The target is a bacterial Knr4/Smi1-like domain-containing protein.

Target sequence (residues unprefixed): MDANLISRIESFLNKSEFKGFKGIPATDEEILNAEQVLNVKFNKEYVQFIKLFGGACVGLSIHAFNNGSFIGKSTVVELTQWFQKDGEDTIPQELKGAYVISNDGSGNPVLMNEDGNIFIFWHDSWEVELLHNSLQEMLLKYFPQSGGYYV

Starting antibody Fv (heavy chain H: and light chain L:, each numbered sequentially): VH: QVQLVQSGAEVKKPGASVKVSCRASGYKFGFNALSWVRQAPGQGLEWMGWILLFQDLTDYSQKLQGRVTMTTDTSTNTVYMELRTLQSDDTAVYYCARIDYEPVGTTYALSLAVWGQGTTVTVSS VL: DVVMTQSPLSLPVTLGQPASISCRSSQSVYYTGRGNFLNWFQQGPGQSPRRLIYKASNRASGVPDRFSGSGSGTDFTLKISRVEAEDVGVYYCMQNLHYPLTFGGGTKVEIK

Structure prediction before any mutation:
Amino acid sequence: MDANLISRIESFLNKSEFKGFKGIPATDEEILNAEQVLNVKFNKEYVQFIKLFGGACVGLSIHAFNNGSFIGKSTVVELTQWFQKDGEDTIPQELKGAYVISNDGSGNPVLMNEDGNIFIFWHDSWEVELLHNSLQEMLLKYFPQSGGYYV
Amino acid sequence: QVQLVQSGAEVKKPGASVKVSCRASGYKFGFNALSWVRQAPGQGLEWMGWILLFQDLTDYSQKLQGRVTMTTDTSTNTVYMELRTLQSDDTAVYYCARIDYEPVGTTYALSLAVWGQGTTVTVSS
Amino acid sequence: DVVMTQSPLSLPVTLGQPASISCRSSQSVYYTGRGNFLNWFQQGPGQSPRRLIYKASNRASGVPDRFSGSGSGTDFTLKISRVEAEDVGVYYCMQNLHYPLTFGGGTKVEIK
């Protein structure tokens, strides 16, 4: 991800009023174990983000292994397992190998694949929609300098 | 079609506890966040708290803090609300409601989208 | 707690005529860049509440277009352009910006 974006996120998460928005940085062991349990490969930008910030809220909530208290305790592993619980044959083909990183606040999970494509699963219609082509693209939309800042 | 079906009416004595269930149906994934709201006879609506299932977070109104607990059973898409140490002024219809929510500042804004049918709880000696 | 004050408390209406309900909050429910966090609900006789309006002016899915919401900050209005028999019941406003979430006392709409 762009160094300027990372610096802006770090500056935001270090403000005292947003202390609950930053998680504990993920370890390589946690990432490897999660990839094995879920049978997925985490995208490089997602790995970079969670190794810096853990599960963090930056315009939207991004779940990892140790999330900020504002986000809550649900891990990327638990959310992905919950999404998969009815068997592999119930998962749309576009979401094979994807993992749940967020939601839209209406119960629709937001997922990422190895290539960094970001999807929403519309739980009422069972439709899949591609939202973004990378984590950086999503963060730039929901964490712009002037418009998506939580204060 | 999303539906919220609540457990049946209950009659309790002061000091007892009540546990009301709210079962969601009509979708595969995303047992949504729920809120509980109660309505005393002939009175308005009082917010009790919320549970964000996706995020595994709960928050309760300060008035009820220490007496209310919300729990889940994800295998049956059911949320339970337990209210302890009942008094006569806890007599009400208890509603669960599916919520839409968004982060706003340092809190969540909740909209009560779909309501259950209500559960009448009567507390009398 | 944010106090939500509705008026009138009782609103007798004639079928086919307009109706208007006011809601005032003791604190602003506006958040810059996000809008007004004010909702309207209808509770028909013996029924559960149902959402009519969210964020002051947006109709919920399936709500007839005779219902409209307006206002900003602390003063809000629900309008019914032409009252129908099914519109009887108690109408509540609710603010969802400040904790605890608080409801207005209700406005009972009934046919004359």

Every structure and binding outcome here is computed rather than measured.

Would H:Pro103→Ile + H:Thr106→Ile + H:Thr107→Lys + L:Leu101→Pro be expected to mature affinity?

Result: Yes, predicted affinity rises greatly, and this variant becomes the working design. In CDR-H3, H:Ile103 keeps proline's contact with Phe70, while H:Ile106 reaches Phe21 as well as Phe18. Isoleucine plausibly suits this aromatic patch better than polar threonine, though no substitution is tested alone. Position H:107 still only grazes Phe70, and L:101 makes no lasting contact. Elsewhere, H:Lys28 gains Phe83 and H:Arg98 loses hydrogen bonds to Ser106 and His123.

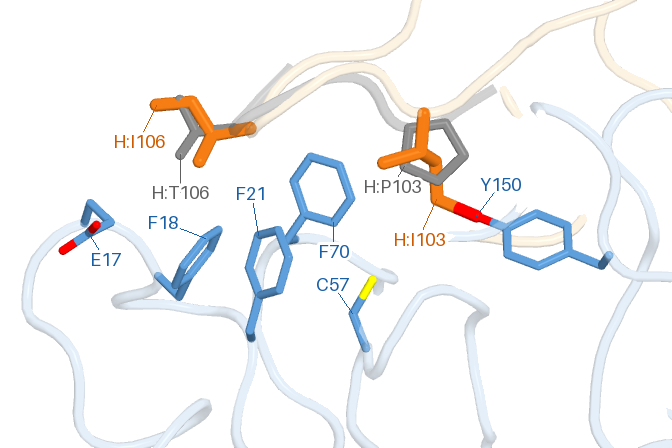
H:Pro103→Ile and H:Thr106→Ile near Phe18, Phe21 and Phe70, with old side chains gray, new ones orange and target residues blue. These views use one predicted model apiece and draw its polar contacts as dashes; only those that persist from model to model count as bonds in the text.

Does H:Leu53→Ile + H:Gln55→Asn + H:Tyr101→Leu + H:Tyr108→Phe damage the modelled interface?

Result: Yes, binding likely suffers badly. The variant cannot be placed reliably, so only the old contacts offer clues. H:Gln55 rested on Ile71, while H:Tyr101 hydrogen-bonded to Asn103 and H:Tyr108 to the Phe70 backbone. Removing both tyrosine hydroxyls may cost those bonds.

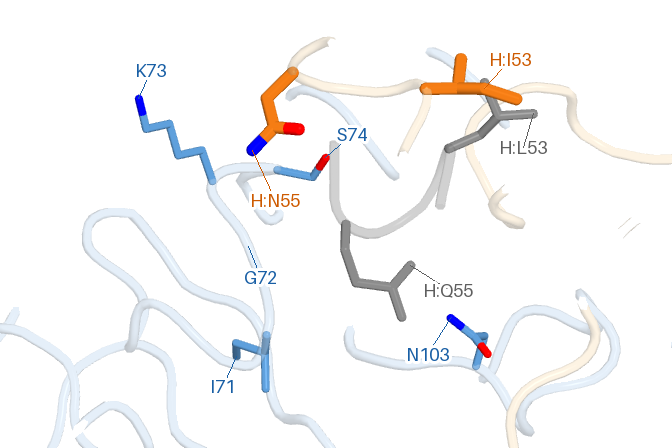
H:Gln55→Asn and H:Leu53→Ile overlaid on the earlier pose, near Ile71, Lys73 and Ser74.

Does H:Tyr27→Thr + H:Arg98→His + H:Tyr108→Leu + L:Arg34→Thr make a better predicted binder?

Result: No, it is predicted to be far worse, and its position on the target is uncertain. The substitutions remove the rings that lay against His123 (H:Tyr27) and Phe70 (H:Tyr108). Histidine, shorter and mostly neutral, is also unlikely to preserve the salt bridge from H:Arg98 to Asp124.

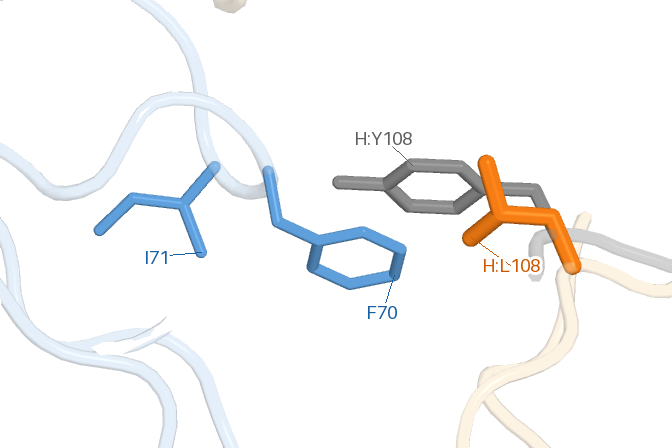
H:Tyr108→Leu overlaid on the earlier pose, beside Phe70 and Ile71.

Is H:Phe29→Ser + H:Leu52→Asp + H:Leu112→Pro likely to strengthen binding?

Result: Yes, predicted binding improves, and this becomes the working design. In CDR-H1, H:Phe29 only brushed Lys85, and serine sits loosely by Asp86, Phe121 and His123. Neither H:52 nor H:112 holds a contact before or after. H:Gln55 gains His63, while H:Lys28 lets go of Phe83. These contacts do not clearly explain the gain.

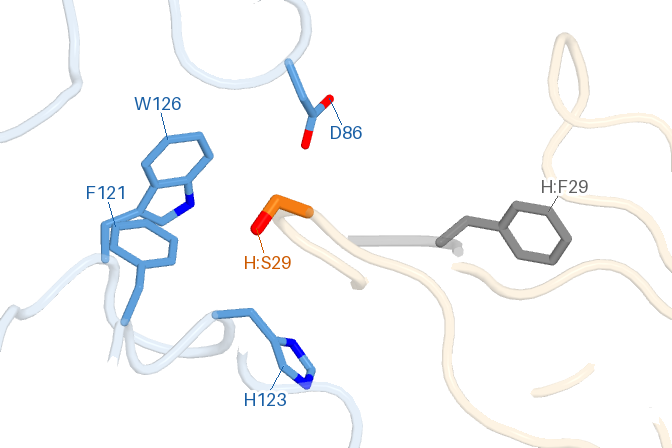
H:Phe29→Ser near Asp86, Phe121 and His123, with the old binder overlaid on the new pose.

Is H:Phe54→Glu + H:Ile106→Tyr + H:Tyr108→Gln predicted to improve, impair or maintain binding?

Result: It likely impairs binding severely, and no dependable pose emerges. In CDR-H2, H:Phe54 nestled against Leu79, Val100, Ser102 and Asn103, a partly hydrophobic pocket that probably disfavors a charge. Glutamine at H:108 also gives up the ring that met Phe70.

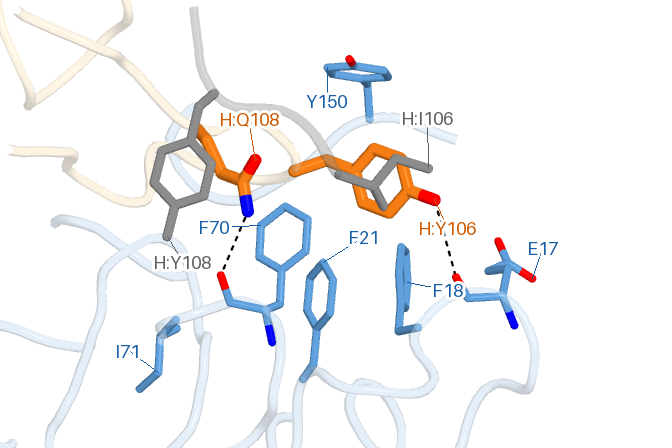
H:Ile106→Tyr and H:Tyr108→Gln with Phe18, Phe21 and Phe70.

Would H:Ser29→Arg + H:Phe54→Val + H:Leu57→Phe + L:Tyr31→Ser be expected to mature affinity?

Result: No, predicted affinity erodes. H:Arg29 adds hydrogen bonds to the backbones of Phe83, Asp86 and Asp89. However, H:Val54 retains only Leu79 from the pocket, and H:Phe57 loses leucine's packing on Ile71 and Gly72. The lost CDR-H2 packing may outweigh the new bonds.

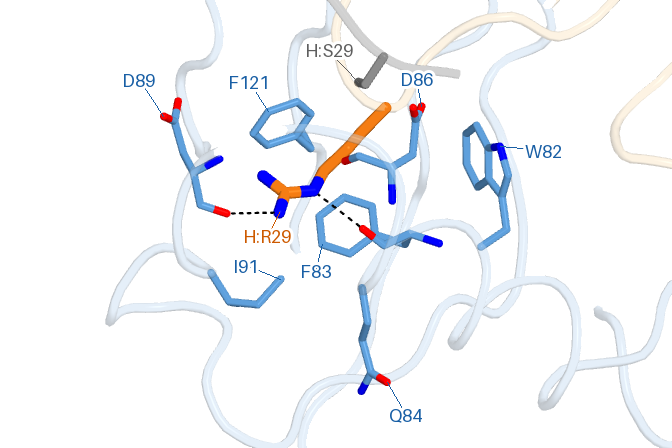
H:Ser29→Arg near Phe83, Asp86, Asp89 and Phe121.

Does H:Phe54→Met + H:Gln55→Glu + H:Gly105→Val + L:Tyr31→Val damage the modelled interface?

Result: Yes, binding likely suffers greatly. The binder shifts, and H:Met54 lies against Trp82 instead of in the pocket. H:Glu55 keeps the backbone bond to Lys73 but trades His63 and Ile71 for Gly72 and Ser74. H:Val105 finds Tyr149, while H:Phe31 loses Trp82. Flexible methionine may be a poor stand-in for a flat ring.

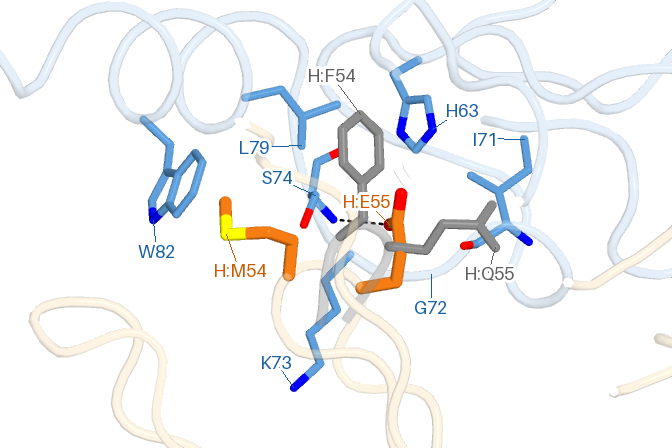
H:Gln55→Glu and H:Phe54→Met among Ile71, Ser74, Leu79 and Trp82.

Does H:Asp56→Glu + H:Gly105→Trp + H:Lys107→Val + L:Gly33→Leu make a better predicted binder?

Result: No, the prediction is for a much worse one. H:Glu56 forms a salt bridge with Lys73, and H:Trp105 meets Phe18 and Gly148, where glycine merely skimmed Phe21. Yet the pose moves, and the unchanged H:Phe54 loses Val100, Ser102 and Asn103. Bulk at H:105 may help push the binder out of its seat.

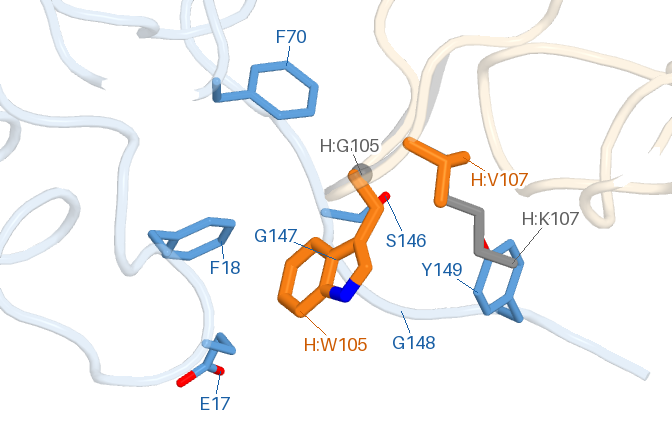
H:Gly105→Trp and H:Lys107→Val near Phe18, Phe70 and Gly148.

Is H:Phe54→Leu + H:Ile106→Phe + H:Tyr108→Phe likely to strengthen binding?

Result: No, it probably weakens it a great deal. H:Leu54 keeps Leu79 but loses the rest of the pocket and the backbone bond to Ser74. H:Phe106 still meets Phe18 and Phe21. H:Phe108 stays on Phe70 but has no hydroxyl to bond to its backbone. Hydrophobicity alone seems insufficient.

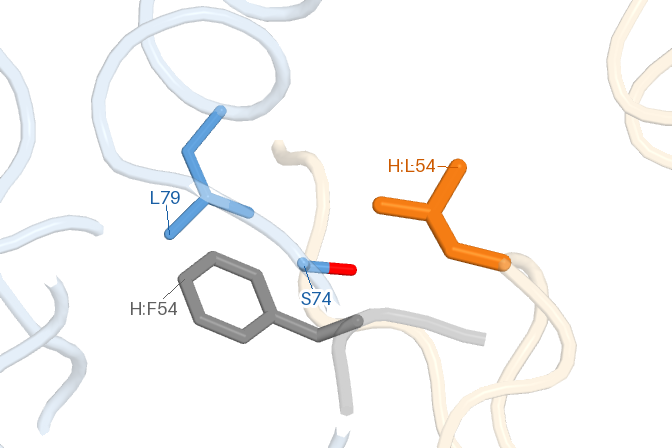
H:Phe54→Leu beside Ser74 and Leu79, with the old binder overlaid on the new pose.

Is H:Ser29→Leu + H:Asn32→His + H:Lys107→Trp + L:Tyr31→Phe predicted to improve, impair or maintain binding?

Result: It likely maintains binding, and the working design stays unchanged. H:His32 hydrogen-bonds to His123 and the Ser106 backbone, both of which asparagine only grazed, and L:Phe31 reaches Val151. H:Leu29 and H:Trp107 add little. As the pose shifts, H:Lys28 swaps Trp126 for a salt bridge with Asp86, and H:Ile106 loses Phe21. Gains and losses appear to cancel.

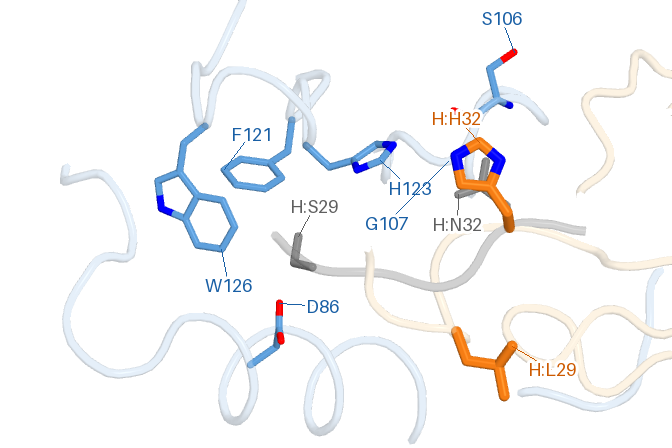
H:Asn32→His and H:Ser29→Leu near Asp86, Ser106 and His123.

Would H:Gly30→Ser + H:Asn32→Asp + H:Leu57→Val + H:Ile106→Trp be expected to mature affinity?

Result: No, predicted affinity falls sharply. H:Ser30 gains a hydrogen bond to Trp82, but H:Trp106 holds Phe21 without Phe18. The shorter H:Val57 loses Ile71 and Gly72, and nearby H:Gln55 loses His63 and its bond to Lys73. Loosening both CDR-H2 and CDR-H3 could explain the drop.

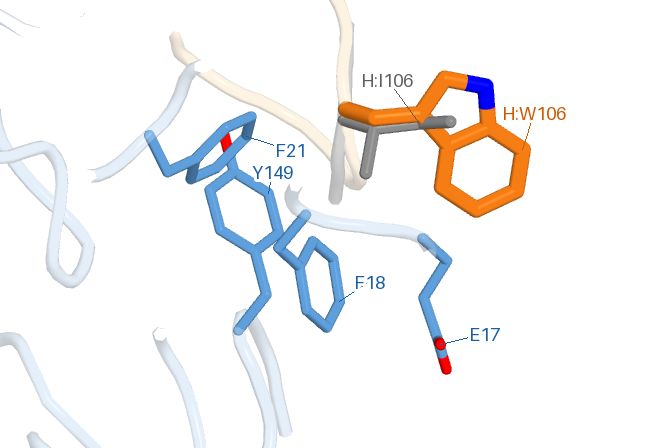
H:Ile106→Trp near Phe18, Phe21 and Tyr149.

Does H:Phe31→Asp + H:Ile103→Leu + H:Gly105→Thr damage the modelled interface?

Result: Yes, binding likely suffers heavily, and the modelled placement becomes unreliable. Aspartate puts a charge where H:Phe31 lay against Trp82. Leucine's different branching may also disturb the fit H:Ile103 had with Cys57 and Phe70, and threonine may crowd H:105.

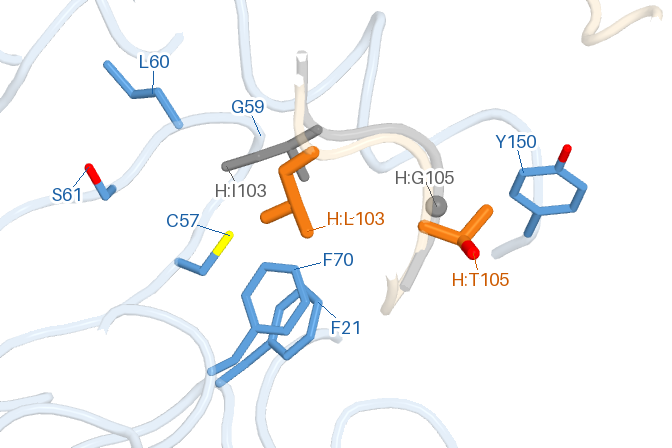
H:Ile103→Leu and H:Gly105→Thr overlaid on the earlier pose, near Phe21, Cys57 and Phe70.

Does H:Phe54→Leu + H:Asp100→Thr + H:Tyr108→Ser + L:Tyr31→Pro make a better predicted binder?

Result: No, it is computed to be far worse. In a shifted pose, H:Leu54 leaves the pocket for Trp82, which H:Phe31 no longer contacts. H:Thr100 touches Ser106 without aspartate's hydrogen bond, and H:Ser108 scarcely reaches Phe70. Several likely anchors weaken together.

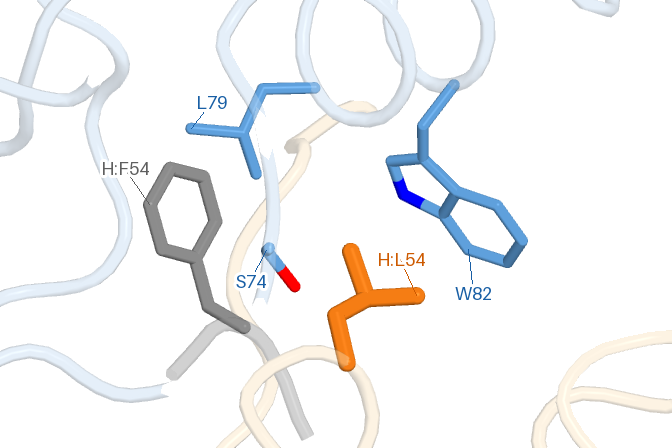
H:Phe54→Leu near Ser74, Leu79 and Trp82, with the old binder overlaid on the new pose.

Is H:Gly105→Ile + H:Lys107→Gly + L:Tyr31→Pro + L:Gly33→Gln likely to strengthen binding?

Result: No, it probably weakens it considerably. H:Ile105 gains Glu17, Phe18 and Val151, while L:Pro31 and L:Gln33 reach Val151 and Tyr150, respectively. But the binder moves, so H:Phe31 loses Trp82 and H:Phe54 loses Leu79 and Val100. The new contacts seem to come at the expense of the core.

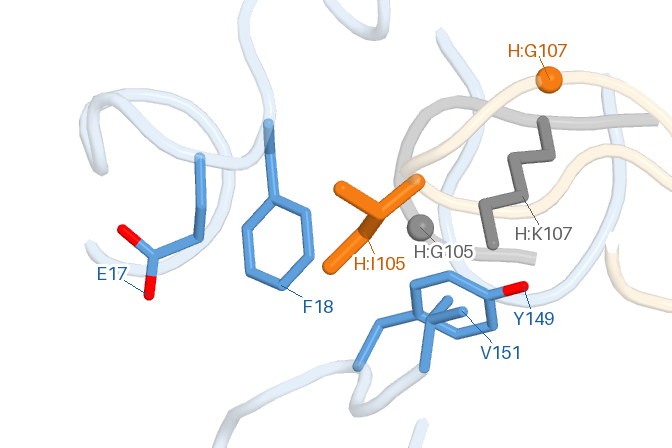
H:Gly105→Ile and H:Lys107→Gly near Glu17, Phe18 and Val151, with the old binder overlaid on the new pose.

The best design overall carries H:Phe29→Ser + H:Leu52→Asp + H:Pro103→Ile + H:Thr106→Ile + H:Thr107→Lys + H:Leu112→Pro + L:Leu101→Pro. It is predicted to bind far better than the start, with a confidently modelled interface.

Final sequence: VH: QVQLVQSGAEVKKPGASVKVSCRASGYKSGFNALSWVRQAPGQGLEWMGWIDLFQDLTDYSQKLQGRVTMTTDTSTNTVYMELRTLQSDDTAVYYCARIDYEIVGIKYALSPAVWGQGTTVTVSS VL: DVVMTQSPLSLPVTLGQPASISCRSSQSVYYTGRGNFLNWFQQGPGQSPRRLIYKASNRASGVPDRFSGSGSGTDFTLKISRVEAEDVGVYYCMQNLHYPPTFGGGTKVEIK

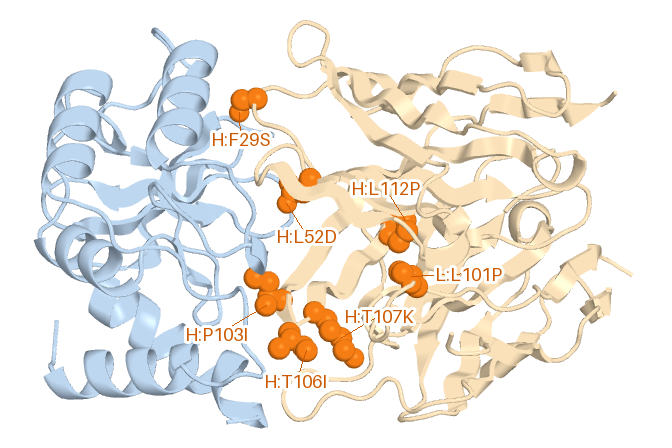
The final complex, with the target pale blue, the binder pale orange and side chains that differ from the start as orange spheres.

The predictions favor a heavy-chain interface built on fitted hydrophobic side chains, though grouped substitutions leave each position's share uncertain. CDR-H2 wants phenylalanine at H:54 for the Leu79 and Val100 pocket, with H:Gln55 and H:Leu57 against Ile71. In CDR-H1, H:Phe31 covers Trp82 and H:Lys28 rests on Trp126. CDR-H3 favors isoleucine at H:103 for Cys57 and Phe70, and at H:106 for Phe18 and Phe21. Hydrogen bonds come from H:Asp100 to Ser106, H:Tyr101 to Asn103 and H:Tyr108 to the Phe70 backbone.

The predictions argue against replacing H:Phe54, H:Leu57 or H:Tyr108, adding a side chain at H:Gly105, or putting an aromatic ring at H:106, since every variant with such a change fares worse. They also disfavor gaining peripheral contacts at the cost of this core packing.